# Side-chain choices in a nanobody against a multi-ubiquitin domain-containing protein

The target is a multi-ubiquitin domain-containing protein from Actinomycetota.

Target sequence, possibly a single domain: MTHEDHVKTYRIYVNGVEKDVDHDVLTYGEVVSLFIAQPVEGTIYAVSFEHAKEPKEGELVAGGSVTIKQNTEFDVDDTGRS

Starting nanobody, numbered sequentially rather than by an antibody scheme: QVQLQESGGGSVQAGGSLKLSCAASGRTSGILSMGWFRQAPGQDREFVATIFWGGRAFYADSVKGRFTISRDNAKNTGYLQMNSLKPEDTAVYYCAAAETLTIRNERLWDYWGQGTQVTVSS

Co-folded model of the target and the binder:
Amino acid sequence: MTHEDHVKTYRIYVNGVEKDVDHDVLTYGEVVSLFIAQPVEGTIYAVSFEHAKEPKEGELVAGGSVTIKQNTEFDVDDTGRS
Amino acid sequence: QVQLQESGGGSVQAGGSLKLSCAASGRTSGILSMGWFRQAPGQDREFVATIFWGGRAFYADSVKGRFTISRDNAKNTGYLQMNSLKPEDTAVYYCAAAETLTIRNERLWDYWGQGTQVTVSS
Repeated sequence: MTHEDHVKTYRIYVNGVEKDVDHDVLTYGEVVSLFIAQPVEGTIYAVSFEHAKEPKEGELVAGGSVTIKQNTEFDVDDTGRS
Repeated sequence: QVQLQESGGGSVQAGGSLKLSCAASGRTSGILSMGWFRQAPGQDREFVATIFWGGRAFYADSVKGRFTISRDNAKNTGYLQMNSLKPEDTAVYYCAAAETLTIRNERLWDYWGQGTQVTVSS
């Protein structure tokens, strides 16, 4: 058998930290959870991305999702709400 | 560290049902994925089902429609409801947990239980 790959793994980055995932669609909440596993209630997390599939870059809003590819980069900014 | 304890395994006739539980203890606040794998004698361990903290669930084709994964975040416990069981479902079932979003790649799962036996008689 010359099969090379049974499970595709994507290497992506969240605030410069490498994360491995094995699927290509991430929701807003899922990207935030890769930044902070237990998001702070009431905090607004602004998410931007680049090097994704089309669209290649932009902002990911609550309720949305993004299709990633290898080396997709996310920036998560907690703008805080007190 | 996180410890996982499976329960609910046992013997059942074909067509029957079982519900597995996986209780997580320790530093559980970083867990993003919980899943079930199984290994029959002489076979490689295989993916069964995964649930993300946010509730998205994924299933192996062989169990889709018959098994349901769920979790109770307050109890740090995951569940696998297994309906319409077949003799080929006979295996040791392992609970797993991960600090990333992963579905089936065994190398990405950080914590594993000791396994619980499920035996389905024809």

All structures and binding outcomes here are computed predictions, with no affinity measurements behind them.

## CDR2 and CDR3 at the target's acidic residues

The first candidate combines Arg56Lys in CDR2 with Leu108Asp in CDR3, and its predicted binding is much weaker. In the starting design, Arg56 forms a salt bridge with target Glu30, and Leu108 rests against target Asp20. The candidate cannot be placed reliably on the target. Lysine keeps the charge but lacks arginine's broad hydrogen-bonding group, while aspartate may repel Asp20. Either substitution could be responsible, and the starting nanobody remains the working design.

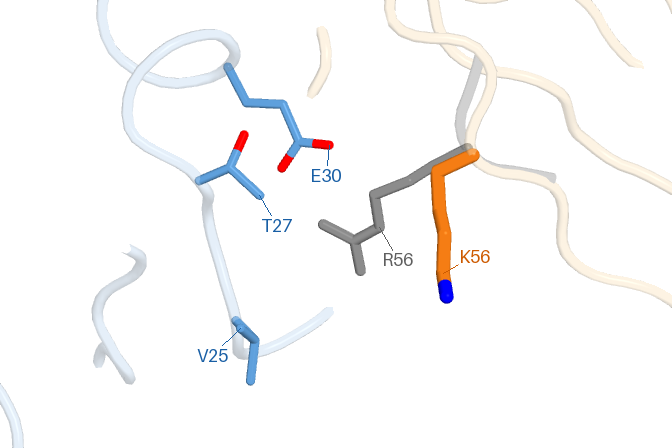
Arg56Lys is overlaid on the earlier pose near target Val25, Thr27 and Glu30, with the old side chain gray, the new one orange and target residues blue. Each close-up shows one of several predicted models, with close polar atoms joined by dashes; the text counts only contacts that most of the models share.

Arg56Tyr alone is predicted to diminish binding sharply. No dependable binding arrangement emerges, plausibly because a neutral ring cannot replace the salt bridge to target Glu30. Arg56 stays.

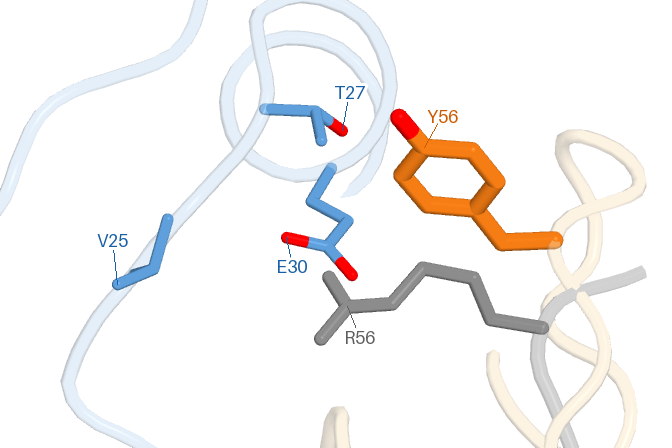
Arg56Tyr is shown with target Val25, Thr27 and Glu30.

With Thr100Tyr in CDR3, predicted affinity is far lower. Threonine hydrogen-bonds to the backbone of target Asp20, whereas the tyrosine candidate has no well-defined placement. Both residues carry a hydroxyl, but tyrosine's probably lies too far out to make the same bond. Thr100 is retained.

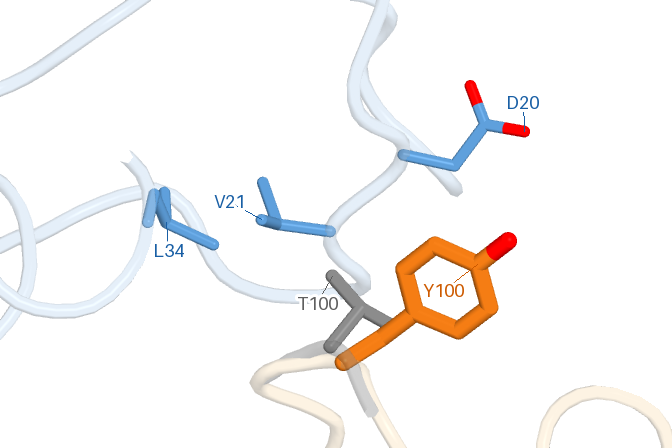
Thr100Tyr appears beside target Asp20, Val21 and Leu34.

Arg104Val, further along CDR3, leaves predicted binding about the same and is not adopted. Both residues touch target Val7 and use their backbone to hydrogen-bond with target Asp22. That bond needs no particular side chain, which may explain the tolerance.

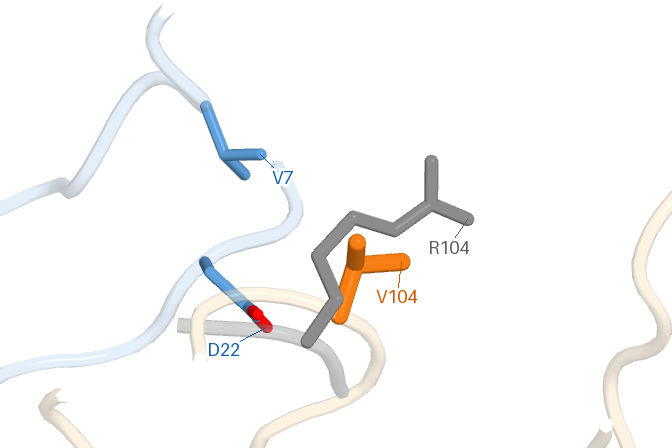
Arg104Val is drawn with target Val7 and Asp22.

Shortening an acidic CDR3 side chain with Glu99Asp makes little difference to predicted affinity. Neither residue contacts the target consistently, so there seems little to gain or lose. The working design keeps Glu99.

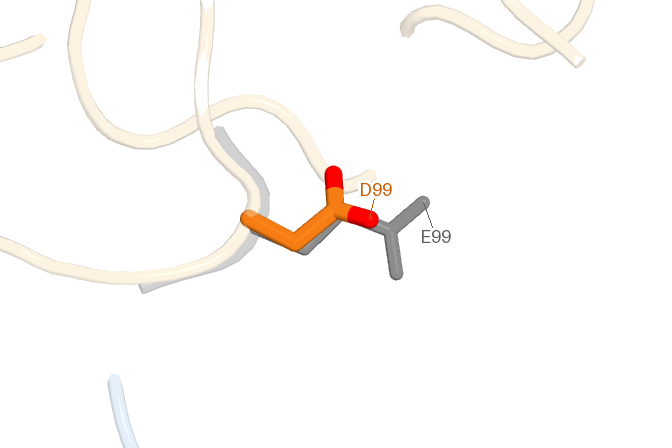
Glu99Asp is shown with no target residue near enough to draw.

## CDR2 beside target Ala37 and Gln38

Trp53Tyr is predicted to boost binding. Tryptophan has no lasting contact with the target, but tyrosine settles against target Gln38, suggesting that the smaller ring fits here more easily. This candidate becomes the working design.

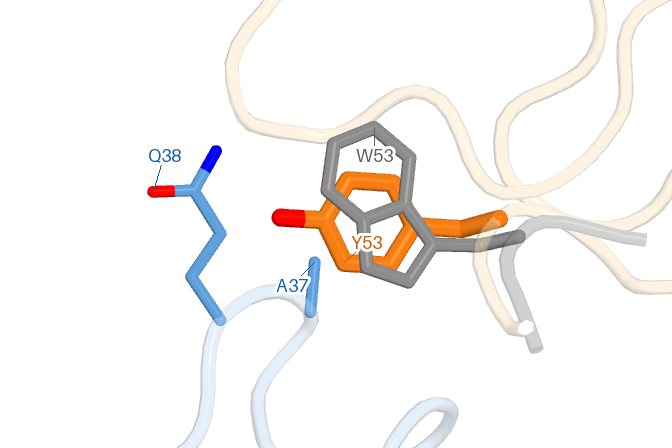
Trp53Tyr is shown near target Ala37 and Gln38.

At the same position, Tyr53Gln makes predicted binding stronger still. In place of ring packing, glutamine hydrogen-bonds to target Gln38 and to the backbone of target Ala37. A flexible amide appears to suit these polar partners. Changes elsewhere may contribute too: binder Arg56 gains a hydrogen bond to the backbone of target Val25, and binder Arg104 recovers its contact with target Val7, although binder Leu108 loses one with target Thr9. Gln53 is carried forward.

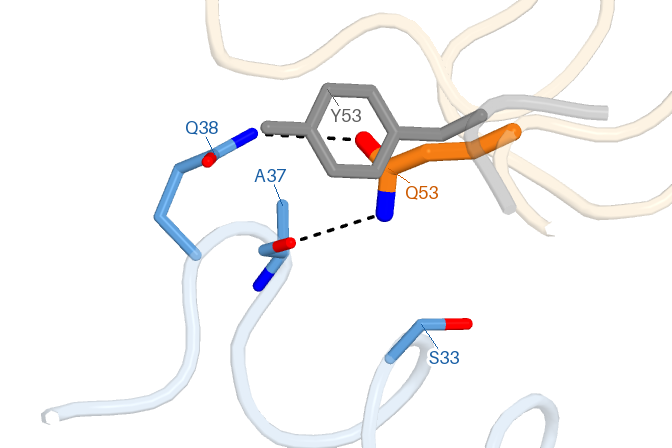
Tyr53Gln appears with target Ser33, Ala37 and Gln38.

## CDR3 along the target strand

Predicted affinity is much lower with Thr100Pro, so the substitution is dropped. The hydrogen bond to the backbone of target Asp20 disappears, and proline finds no stable partner. The nanobody also shifts, parting its Leu32 from target Leu34 and its Leu108 from Asp20, and breaking the bond from its Gln53 to target Gln38. Proline has no hydrogen-bond donor and constrains the loop. Together with the tyrosine result, this suggests that a compact donor here helps position the whole interface.

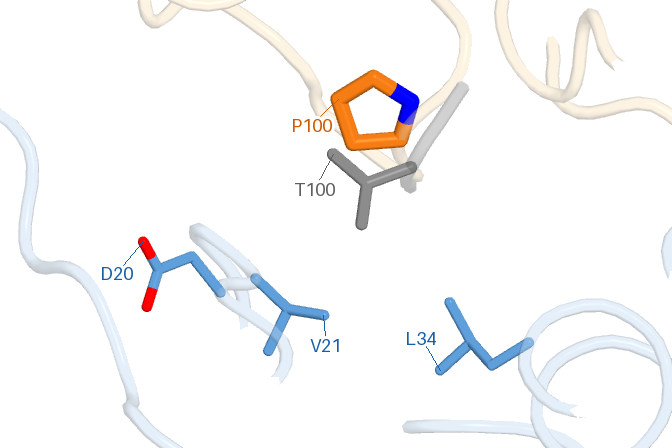
Thr100Pro is drawn beside target Asp20, Val21 and Leu34.

## CDR1 and CDR3 around the target helix and strand

Ser29Val in CDR1 leaves predicted binding essentially unchanged. The binder's backbone still hydrogen-bonds to target Gln38, and valine adds packing against that residue without evident benefit. The candidate is set aside.

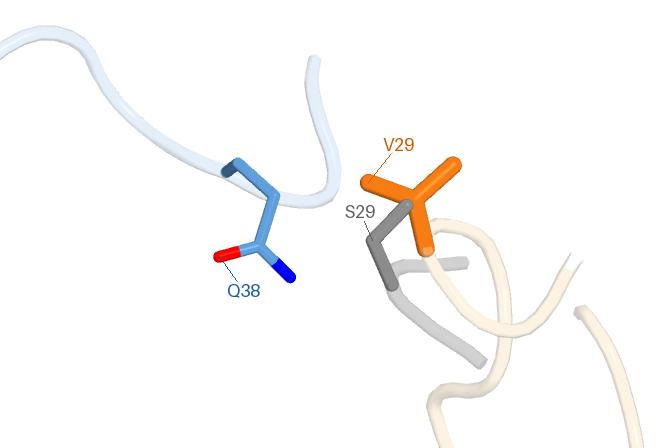
Ser29Val is shown with target Gln38.

Leu32Lys, also in CDR1, gives far weaker predicted binding. Leucine nestles against target Ser33, Leu34 and Ala37 at the end of a helix, while the lysine candidate cannot be positioned with confidence. Burying a charge against this uncharged patch is probably costly. Leu32 remains.

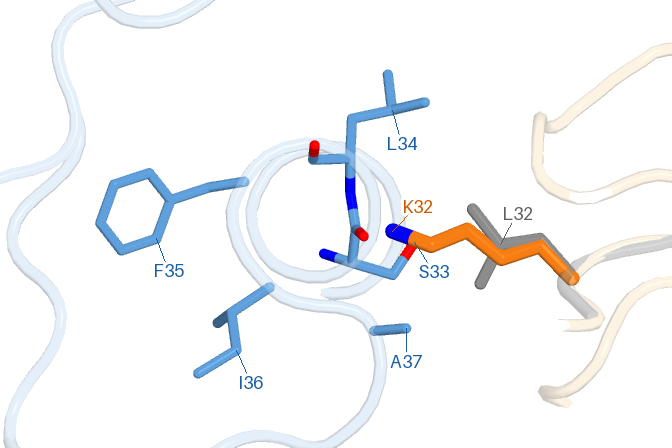
Leu32Lys is overlaid on the earlier pose beside target residues Ser33 through Ala37.

Pairing Ser29Tyr with Thr102Val in CDR3 yields higher predicted affinity. Tyr29 preserves the bond from its backbone to target Gln38. At binder position 102, a hydrogen bond to target Asp22 gives way to packing on the same residue. Valine resembles threonine in shape and may be easier to bury, having no hydroxyl to strip of water. Neither substitution is tested alone, so the gain belongs to the pair, and both enter the working design.

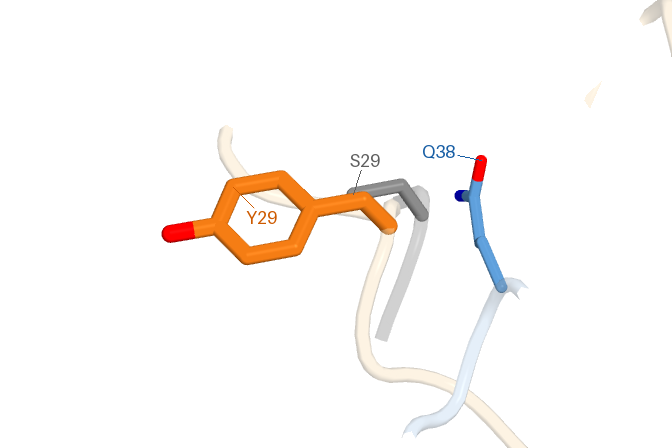
Ser29Tyr appears next to target Gln38.

Together, Gly30Ser and Leu32Gly in CDR1 are predicted to diminish binding greatly. Gly30 only grazes target Ala37, whereas Leu32 covers target Ser33, Leu34 and Ala37. Neither replacement keeps a steady contact. Losing leucine's side chain is the likelier cause, though relocating a glycine could also reshape the loop. Both are discarded.

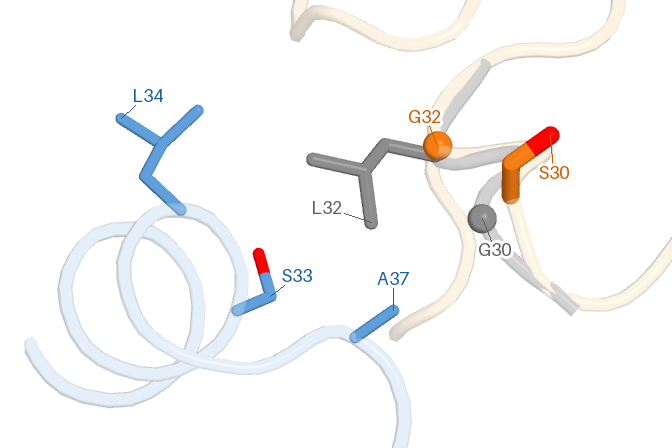
Leu32Gly and Gly30Ser are drawn with target Ser33, Leu34 and Ala37.

For Leu101Met in CDR3, predicted binding is much weaker. Methionine lies against target Glu30 and Leu34 just as leucine does, so the contacts do not explain the loss. Leucine's branched shape may matter, and the working design retains it.

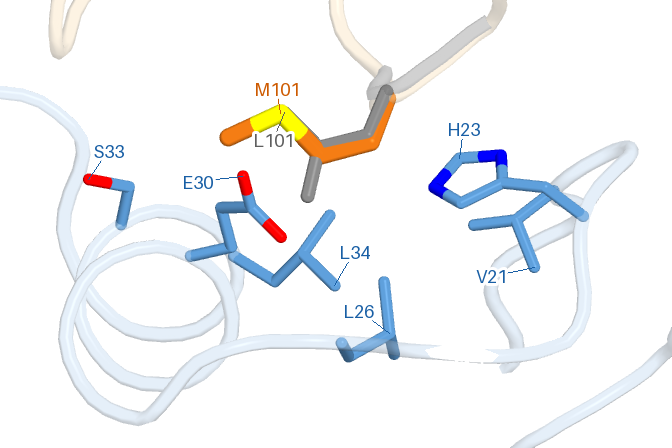
Leu101Met is shown among target Val21, His23, Leu26, Glu30, Ser33 and Leu34.

## The loops around target Glu30, Asp22 and Leu34

Arg56Tyr, now applied to the updated working design, again gives far lower predicted affinity. Arginine both lies against target Glu30 and pairs with its charge, while tyrosine leaves the complex without a reliable arrangement. The same result in two backgrounds supports a real preference in the model for Arg56, which stays.

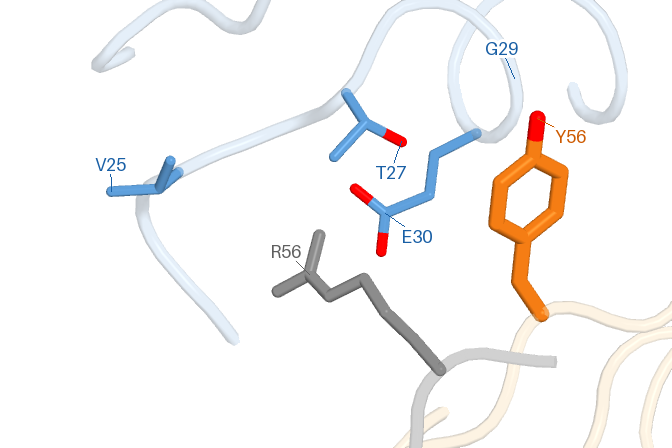
Arg56Tyr appears with target Val25, Thr27, Gly29 and Glu30.

Predicted affinity holds about level with Arg104Ala in CDR3. Alanine gives up the contact with target Val7, but its backbone still bonds to target Asp22. As with valine, the main chain seems to do the useful work. The working design is unchanged.

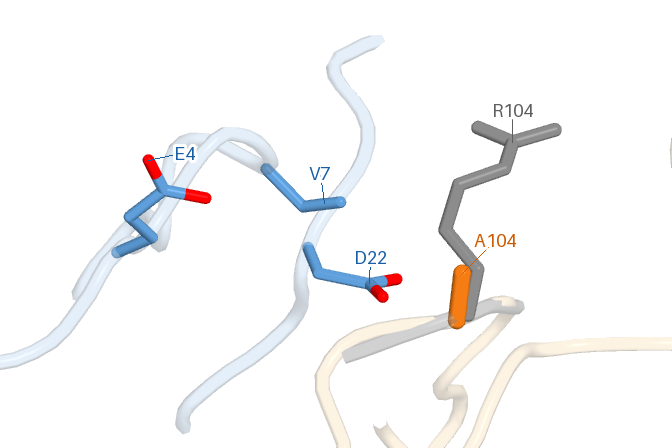
Arg104Ala is drawn near target Glu4, Val7 and Asp22.

Combining Leu32Phe in CDR1 with Val102Ala in CDR3 makes predicted binding far weaker. Beforehand, Leu32 meets target Ser33, Leu34 and Ala37, and Val102 meets target Asp22. Afterwards, no trustworthy placement is found. Phenylalanine may crowd the helix, or alanine may leave a gap, but their effects cannot be separated. Neither is kept.

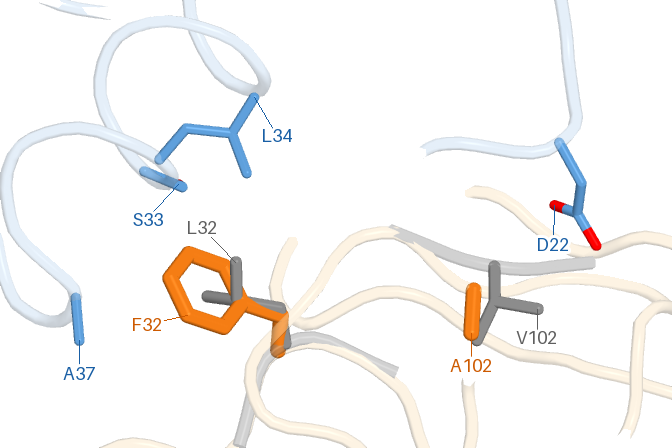
Leu32Phe and Val102Ala are shown with target Asp22, Ser33, Leu34 and Ala37.

## The whole interface

The best design carries Ser29Tyr, Trp53Gln and Thr102Val, and its predicted binding is much stronger than that of the starting nanobody.

Final sequence: QVQLQESGGGSVQAGGSLKLSCAASGRTYGILSMGWFRQAPGQDREFVATIFQGGRAFYADSVKGRFTISRDNAKNTGYLQMNSLKPEDTAVYYCAAAETLVIRNERLWDYWGQGTQVTVSS

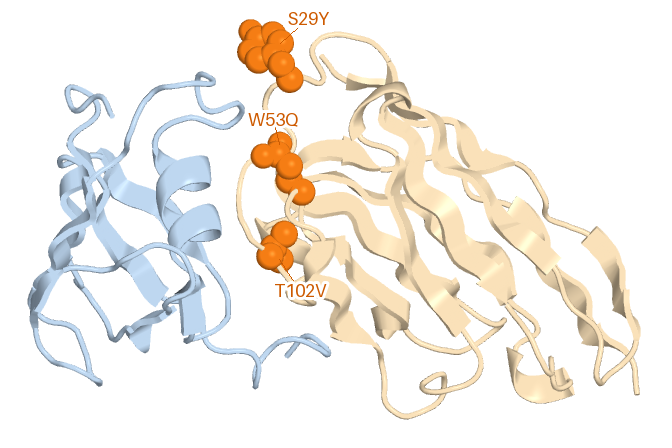
The final complex shows the target in pale blue, the binder in pale orange and the side chains that differ from the start as orange spheres.

At the target helix, the predictions favor leucines at binder positions 32 and 101, with Arg56 opposite target Glu30. Along the strand, they favor the small hydroxyl-bearing Thr100, which bonds to the backbone of target Asp20. Binder residues 103 to 105 hold target Asp22 through their backbone, and binder Phe52 lies against target His23 and Glu30, though of these only position 104 is varied.

At binder position 53, the predictions prefer glutamine's amide to either aromatic tried. Its bond to the backbone of target Ala37 persists in the final design. Tyr29 and Val102 are favored as a pair, while positions 99 and 104 tolerate the replacements tested.

The predictions argue against tyrosine at binder position 56, tyrosine or proline at 100, lysine at 32, and even the seemingly mild methionine at 101. Shrinking or enlarging Leu32 also looks risky, as do lysine at 56 and aspartate at 108, although that evidence comes only from paired substitutions.